# Shaping a nanobody around a tyrosine of an ANTAR protein

A tyrosine at the end of a helix is the landmark of this site on an ANTAR domain-containing protein from Pseudonocardia. The binder is a 116-residue nanobody. All structures and binding effects described here are computed estimates, and none has been tested by experiment.

Target sequence: MNAHERRRLAALRTDRETVLAAAARLRHEAVQAHYAGLARPEMAFGLASVLELLAMRIADQQPDVRAHVVRVAREMTGDGMDRPSVRRTRRR

Starting nanobody: QLQLVESGGGLVQAGGSMRLSCAASGSLSNSLDGWHRQAPGKQRELVAAIYRTTTVYDDSVKGRFTISRDNTKNTVYLQMNSLKVEDTAVYYCARGLVSRGGKVYWGQGTQVTVSS

Modelled complex:
């Protein structure tokens, strides 16, 4: 297996893991929202299952679809987003 | 009116195992069931939940705890393995109807104490 193919397979594995993490986060938050009386869980659990199916077939997605799904998944988890450091200073 | 009866708590050494049970007095066919815990001075936090066949775990317990449900007994279980002192808390069973205006039912809590 050449270096190009190795890099591509690693990237696909990373993308799958990113989408799976988003599904897990979505379910965890849906449980909390349900017990807080804010939302019913069935929509979020259903969407999480769709994300899992997409993750399991990540290599089969068209490249632009895969990129969009991964971008949304990163936003859902906050993973990979640059956050500016905010330094608090005491006021006198 | 639905009543939840928790059992299985107690004292256990670190590294040990314990199983909690939560039996319901009535049948719930579409509910999100789970366990929360509250350590002294801390907020109650989600430990694990089950909706239909799908399970959800807090990261602090993944790989150590397993939630399951026996619909014929209307009972939800929490199998806790590789227990740590930081798992010490009062554990609460919660069962919530998945419906508009659905109610969430809480058990009375059972103490789990993990000694070093």
């Amino acid at each position: 297996m050449n270096a190009h193919e190795r890099r591509r397979l690693a990237a696909l594995r990373t993308d799958r893991e990113t989408v799976l993490a988003a599904a897990a986060r979505l379910r965890h938050e849906a449980v909390q929202a349900h017990y807080a009386g804010l939302a019913r869980p069935e929509m979020a659990f259903g969407l999480a299952s769709v994300l899992e199916l997409l993750a399991m077939r990540i290599a089969d997605q068209q490249p632009d679809v895969r990129a969009h799904v991964v971008r949304v998944a990163r936003e859902m988890t906050g993973d990979g987003m640059d956050r500016p450091s905010v330094r608090r200073t005491r006021r006198r | 009116q639905l009543q939840l009866v928790e059992s299985g708590g107690g004292l256990v050494q670190a590294g040990g195992s314990m199983r909690l049970s939560c039996a319901a007095s009535g049948s719930l066919s579409n509910s999100l069931d789970g366990w929360h815990r509250q350590a002294p001075g801390k907020q109650r936090e989600l430990v694990a939940a089950i909706y239909r066949t799908t399970t959800v775990y807090d990261d602090s317990v993944k790989g150590r705890f397993t939630i399951s449900r026996d619909n014929t007994k209307n009972t939800v279980y929490l199998q806790m393995n590789s227990l740590k002192v930081e798992d010490t808390a009062v554990y609460y069973c919660a069962r919530g109807l998945v419906s508009r205006g659905g109610k969430v039912y809480w058990g009375q809590g059972t103490q789990v104490t993990v000694s070093s």

Numbering is sequential along each chain and follows no antibody scheme. At the start, target Tyr35 meets the binder's framework and its CDR1 and CDR3 loops, while CDR2 lies against target Arg27, His28, Val31, Glu42 and Phe45. Each variant is made from, and compared with, the best design so far, called the reference.

## 1. L32I and T54Y

Binder Leu32 in CDR1 contacts target Val31, His34, Tyr35 and Pro41, while Thr54 in CDR2 rests against target Arg27 and Phe45. Together the mutations are predicted to improve binding, and this variant becomes the reference.

Both new residues keep those contacts, and Tyr54 adds a hydrogen bond to target Ser49. The CDR3 backbone gains hydrogen bonds to target His34, although binder Asp58 loses its bond to target His28. An aromatic ring may cover the flat faces of Arg27 and Phe45 better than threonine, but neither mutation is isolated.

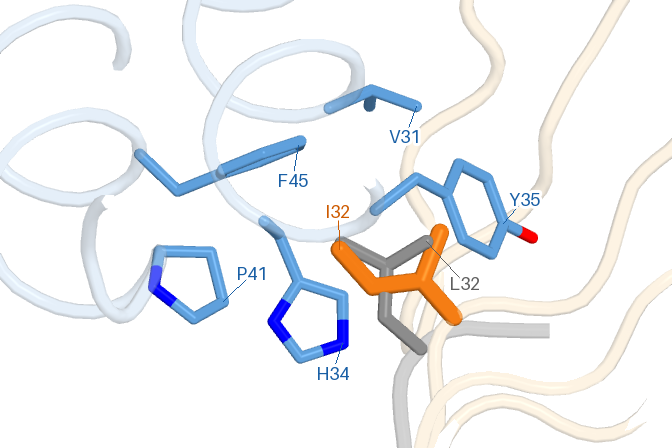
L32I, with the old side chain gray, the new one orange, and target Val31, His34, Tyr35, Pro41 and Phe45 blue. These views use one predicted model apiece and draw its polar contacts as dashes; the text counts only contacts that most of the models share.

## 2. Y54F

This mutation removes the hydroxyl from binder Tyr54, which contacts target Arg27, Phe45 and Ser49. Predicted binding is essentially unchanged, and the reference keeps tyrosine.

Phe54 loses the Ser49 hydrogen bond but retains the other contacts, suggesting that the ring matters more than its hydroxyl.

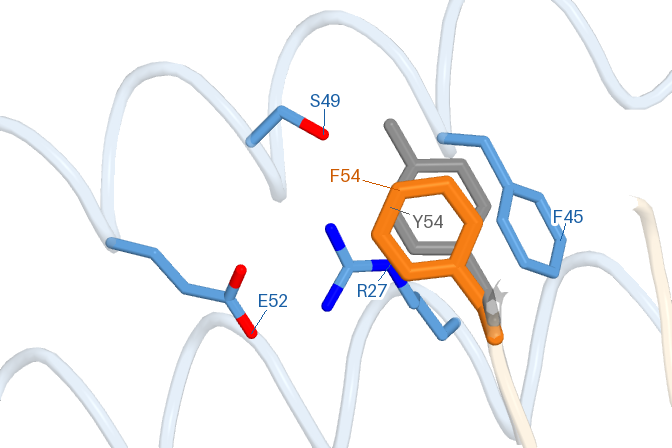
Y54F beside target Arg27, Phe45, Ser49 and Glu52.

## 3. Y54F, V56E, A94G and R100N

Alongside Tyr54, binder Val56 sits among target Arg27, His28, Val31 and Phe45. In CDR3, Ala94 contacts target Tyr35 and Arg100 grazes target Arg40. Predicted binding is greatly reduced, so the reference stands.

The model gives no reliable placement from which to read contacts. Burying glutamate's charge in valine's largely nonpolar niche is one plausible cost.

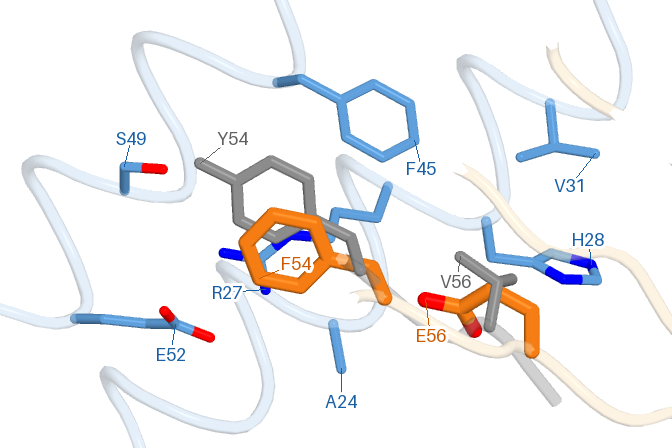
V56E and Y54F near target Arg27, His28, Val31, Phe45 and Ser49.

## 4. D33Y, V56I, R100D and V104D

Binder Asp33 brushes target Tyr35 and binder Val104 lies against it; Val56 and Arg100 sit as just described. The combination is predicted to impair binding severely and is dropped.

The bound arrangement is uncertain. Aspartate at 104 may be a poor neighbor for the tyrosine ring, though any of the mutations could contribute.

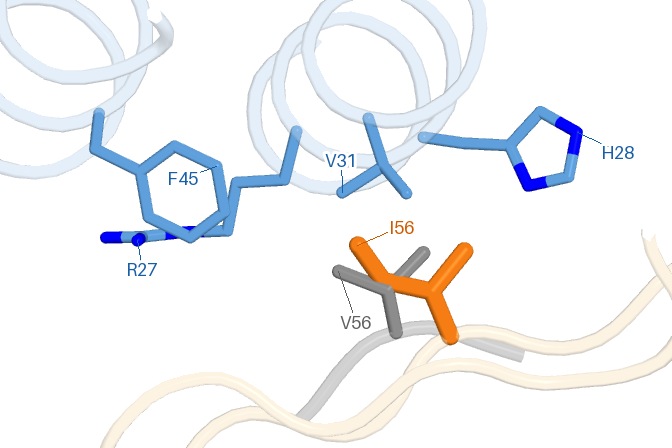
V56I among target Arg27, His28, Val31 and Phe45.

## 5. A49I and R100Q

Binder Ala49 in CDR2 touches target Val31, while binder Arg100 just reaches target Arg40. Predicted binding is sharply reduced, and neither mutation is kept.

No dependable complex emerges. Isoleucine may be too bulky for alanine's space, but an effect of losing Arg100 cannot be excluded.

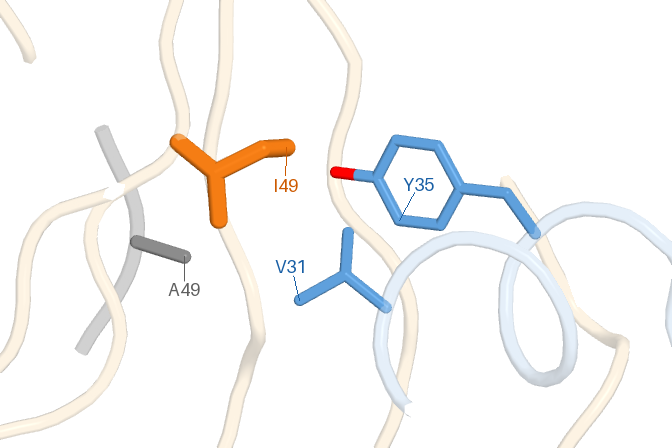
A49I beside target Val31 and Tyr35.

## 6. L97P

Binder Leu97 in CDR3 makes a backbone hydrogen bond to target His34. Proline is predicted to improve binding and enters the reference.

Pro97 only skims His34 in this model, so contacts do not explain the gain. Proline's ring restricts backbone rotation and may hold the loop in a useful shape.

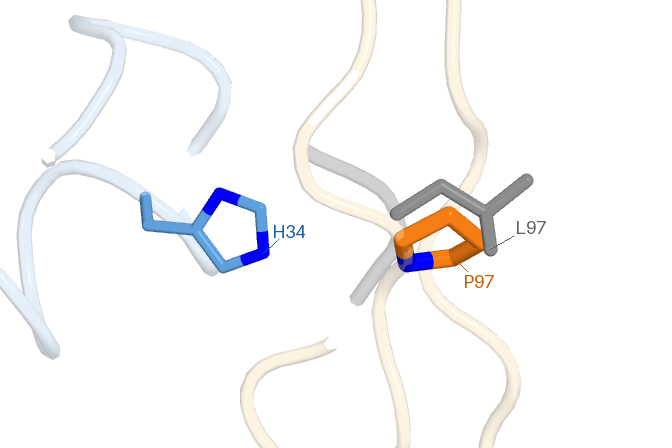
L97P next to target His34.

## 7. Y54R, V56I, Y57P and R100W

Binder Tyr54 and Val56 both cover target Arg27 and Phe45, while binder Tyr57 and Arg100 lightly touch target His28 and Arg40, respectively. Predicted binding is reduced, leaving the reference in place.

Arg54 forms a salt bridge with target Glu52, but loses target Phe45 and Ser49 and brings positive charge close to Arg27. Ile56 and Pro57 preserve the old contacts, and Trp100 finds no stable partner. The salt bridge may not repay the repulsion and lost aromatic packing.

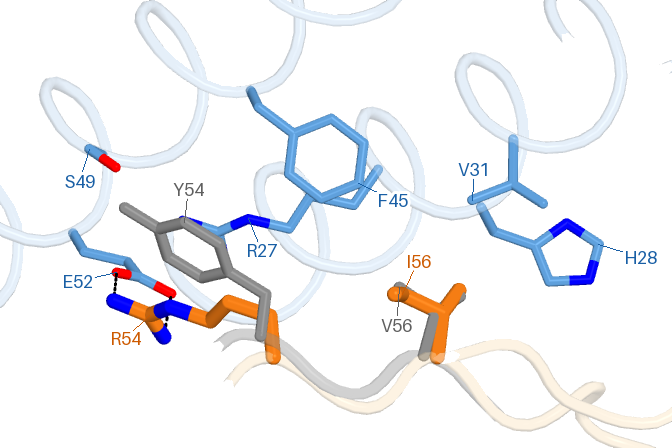
V56I and Y54R with target Arg27, His28, Val31, Phe45, Ser49 and Glu52.

## 8. I32M, D33P, T53G and V104T

Binder Ile32 contacts target Val31, His34, Tyr35 and Pro41. Binder Asp33 grazes Tyr35, Val104 leans on it, and Thr53 in CDR2 has no consistent target contact. Predicted binding is improved, and all four mutations are carried forward.

The longer, flexible Met32 also reaches target Phe45. Pro33 makes a backbone hydrogen bond to Tyr35, and Thr104 bonds to that tyrosine's backbone while preserving valine's packing. Elsewhere, binder Ala49 gains contact with Tyr35 and binder Pro97 settles against His34, while binder Val98 leaves target Pro41 and Glu42. A closer fit around Tyr35 may explain the gain, which belongs to the set.

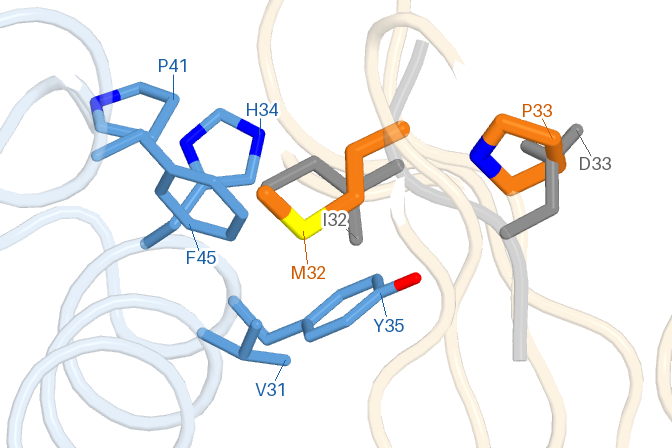
I32M and D33P with target Val31, His34, Tyr35, Pro41 and Phe45.

## 9. P33L, G34Y, P97G and S99D

Binder Pro33 and Gly34 make backbone hydrogen bonds to target Tyr35, as binder Pro97 now does to target His34. Binder Ser99 brushes target Arg40. This variant is predicted to impair binding greatly and is discarded.

Its position on the target is unresolved. A large ring replacing Gly34 could crowd Tyr35, and removing both prolines could loosen the loops.

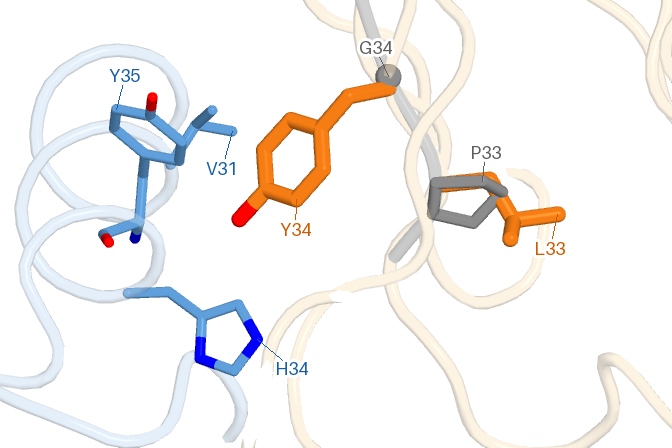
G34Y and P33L near target Val31, His34 and Tyr35.

## 10. M32H, Y51D, D58Q and S99N

Binder Met32 and CDR2's Tyr51 both touch target Pro41 and Phe45. Binder Asp58 hydrogen-bonds to target His28, and Ser99 sits at the interface's edge. Predicted binding is much reduced, so the reference holds.

No trustworthy contacts are available, but more polar residues at 32 and 51 probably suit this hydrophobic patch poorly.

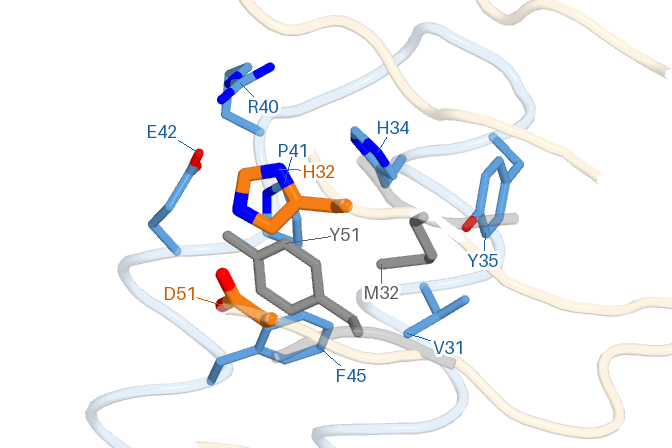
M32H and Y51D near target Val31, His34, Tyr35, Pro41 and Phe45.

## 11. M32L, Y51I, Y54T and P97L

Binder Met32, Tyr51 and Tyr54 surround target Phe45, while binder Pro97 meets target His34. These mutations are predicted to impair binding heavily, and none is retained.

The model cannot place this variant with confidence. All but Y51I restore starting residues, so they may undo earlier gains while Y51I removes another ring from beside Phe45.

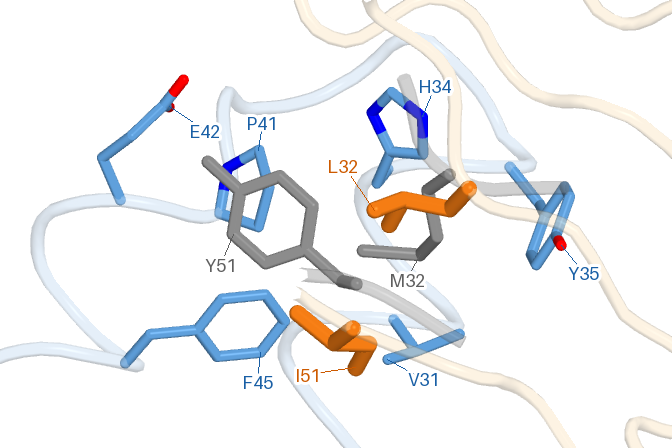
M32L and Y51I with target Val31, His34, Tyr35, Pro41 and Phe45.

## 12. G96V

Binder Gly96 in CDR3 has only glancing contact with target His34 and Tyr35. Predicted binding is reduced, and glycine stays.

Val96 presses against both, and binder Ala94 and Trp106 gain interactions with Tyr35. However, binder Met32 loses target Phe45, and binder Pro33 and Ala49 lose their bond and packing, respectively, with Tyr35. The added side chain seems to fill space at the expense of the surrounding fit.

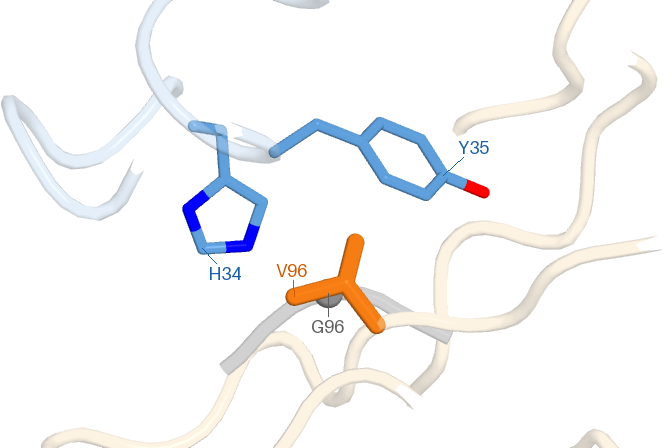
G96V beside target His34 and Tyr35.

## 13. A49V

Binder Ala49 now touches target Val31 and Tyr35. With valine, predicted binding is about the same, so the reference retains alanine.

Val49 keeps both partners. Binder Ala94 gains a backbone bond to Tyr35 as Pro33 loses one, among other shifts that may cancel. The position appears to tolerate modest growth without benefiting.

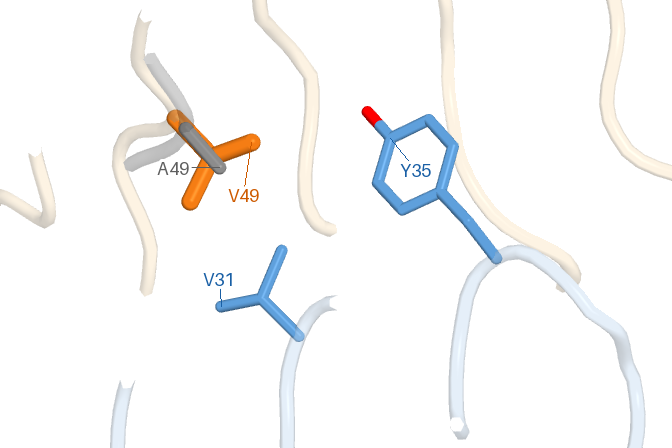
A49V with target Val31 and Tyr35.

## 14. M32L, D58L, G96V and T104I

Binder Met32 spans target Tyr35 and Phe45, and binder Gly96 grazes target His34 and Tyr35. Binder Asp58 and Thr104 hydrogen-bond to target His28 and the Tyr35 backbone, respectively. Predicted binding is greatly reduced, and the variant is set aside.

Leu58 and Ile104 lack the polar groups for those bonds, and Leu32 no longer packs against Tyr35 or Phe45. These losses probably compound the cost of Val96 seen alone.

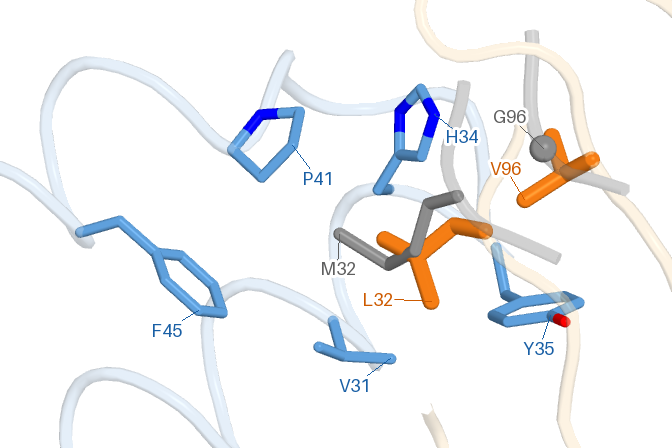
M32L and G96V among target Val31, His34, Tyr35, Pro41 and Phe45.

## 15. P33M, V56T, R95F and P97L

Binder Pro33 and Pro97 bond to target Tyr35 and His34, respectively. Binder Val56 fills its niche beside target Phe45, and Arg95 in CDR3 skims Tyr35. The set is predicted to impair binding and is not adopted.

Thr56 gains a hydrogen bond to target His28 but loses target Arg27 and Phe45. Met33 and Leu97 lose the prolines' backbone bonds, and Phe95 has no lasting contact. The new bond apparently cannot offset these losses.

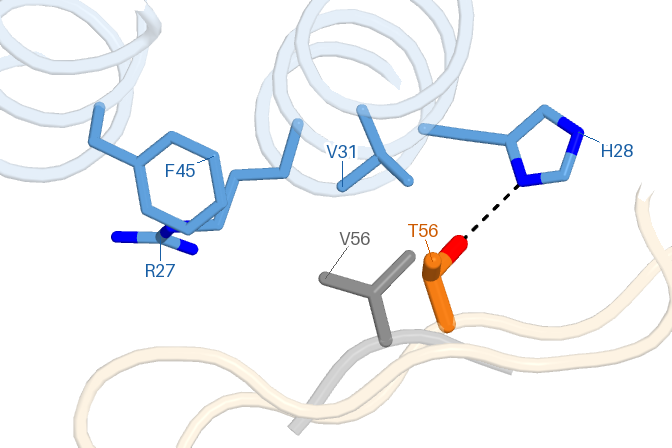
V56T beside target Arg27, His28, Val31 and Phe45.

## 16. V56S and G96N

Binder Val56 contacts target Arg27, His28, Val31 and Phe45, while binder Gly96 lies just within reach of target His34 and Tyr35. Predicted binding is severely reduced, and the reference remains.

No convincing bound structure results. Serine probably underfills the niche, while asparagine may disturb the fit at 96 as valine seems to.

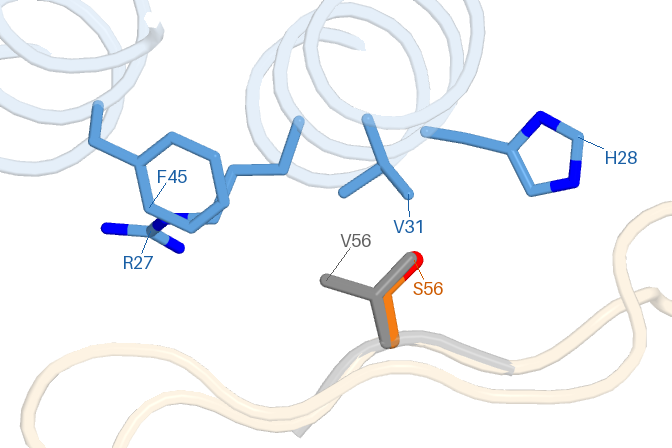
V56S, with the variant laid onto the earlier design's pose, near target Arg27, His28, Val31 and Phe45.

## 17. P33M

Binder Pro33 makes a backbone hydrogen bond to target Tyr35. Methionine is predicted to impair binding, so proline is kept.

Met33 merely brushes Tyr35, and the hydrogen bonds from binder Asp58 and Thr104 also disappear. This isolated mutation suggests that proline sets a CDR1 shape that supports the wider interface.

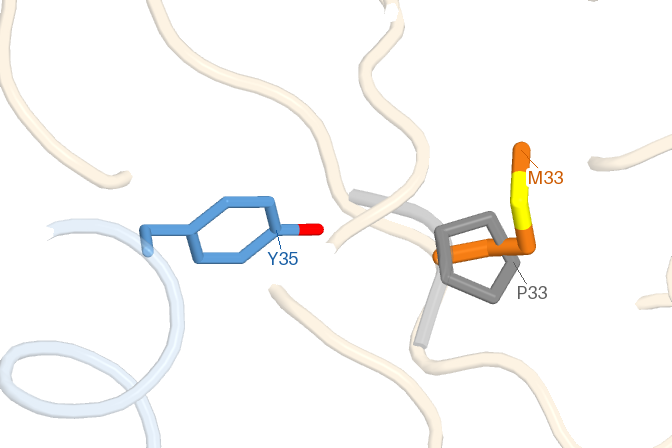
P33M next to target Tyr35.

## The resulting design

The best design is variant 8, carrying L32M, D33P, T53G, T54Y, L97P and V104T relative to the start. Its predicted binding is greatly improved over the starting nanobody's, and its interface is modeled with moderate confidence.

Final nanobody: QLQLVESGGGLVQAGGSMRLSCAASGSLSNSMPGWHRQAPGKQRELVAAIYRGYTVYDDSVKGRFTISRDNTKNTVYLQMNSLKVEDTAVYYCARGPVSRGGKTYWGQGTQVTVSS

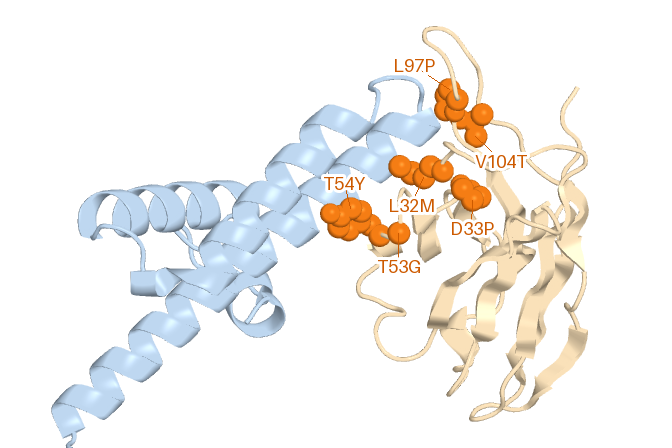
The whole final complex, with the target pale blue, the binder pale orange, and side chains that differ from the start as orange spheres.

## What this target wants from a binder

The predictions favor enclosing target Tyr35 with packing from binder Met32, His36, Ala49 and Ala94, backbone hydrogen bonds from Pro33 and Gly34, and a small hydroxyl-bearing residue at 104. They also favor proline at binder positions 33 and 97 and glycine at 96, each supported by a single-mutation comparison.

Around target Val31 and Phase45, the models prefer hydrophobic cover: a flexible methionine at binder position 32, aromatic rings at 51 and 54, and valine at 56, with binder Leu46 and Asp58 meeting target His28 alongside. These preferences are less certain because they rest mostly on contacts and combined mutations.

The predictions argue against polar or charged replacements in that hydrophobic cover, added bulk at binder position 96 and possibly 34, and gaining a salt bridge or hydrogen bond at the price of packing against target Phe45.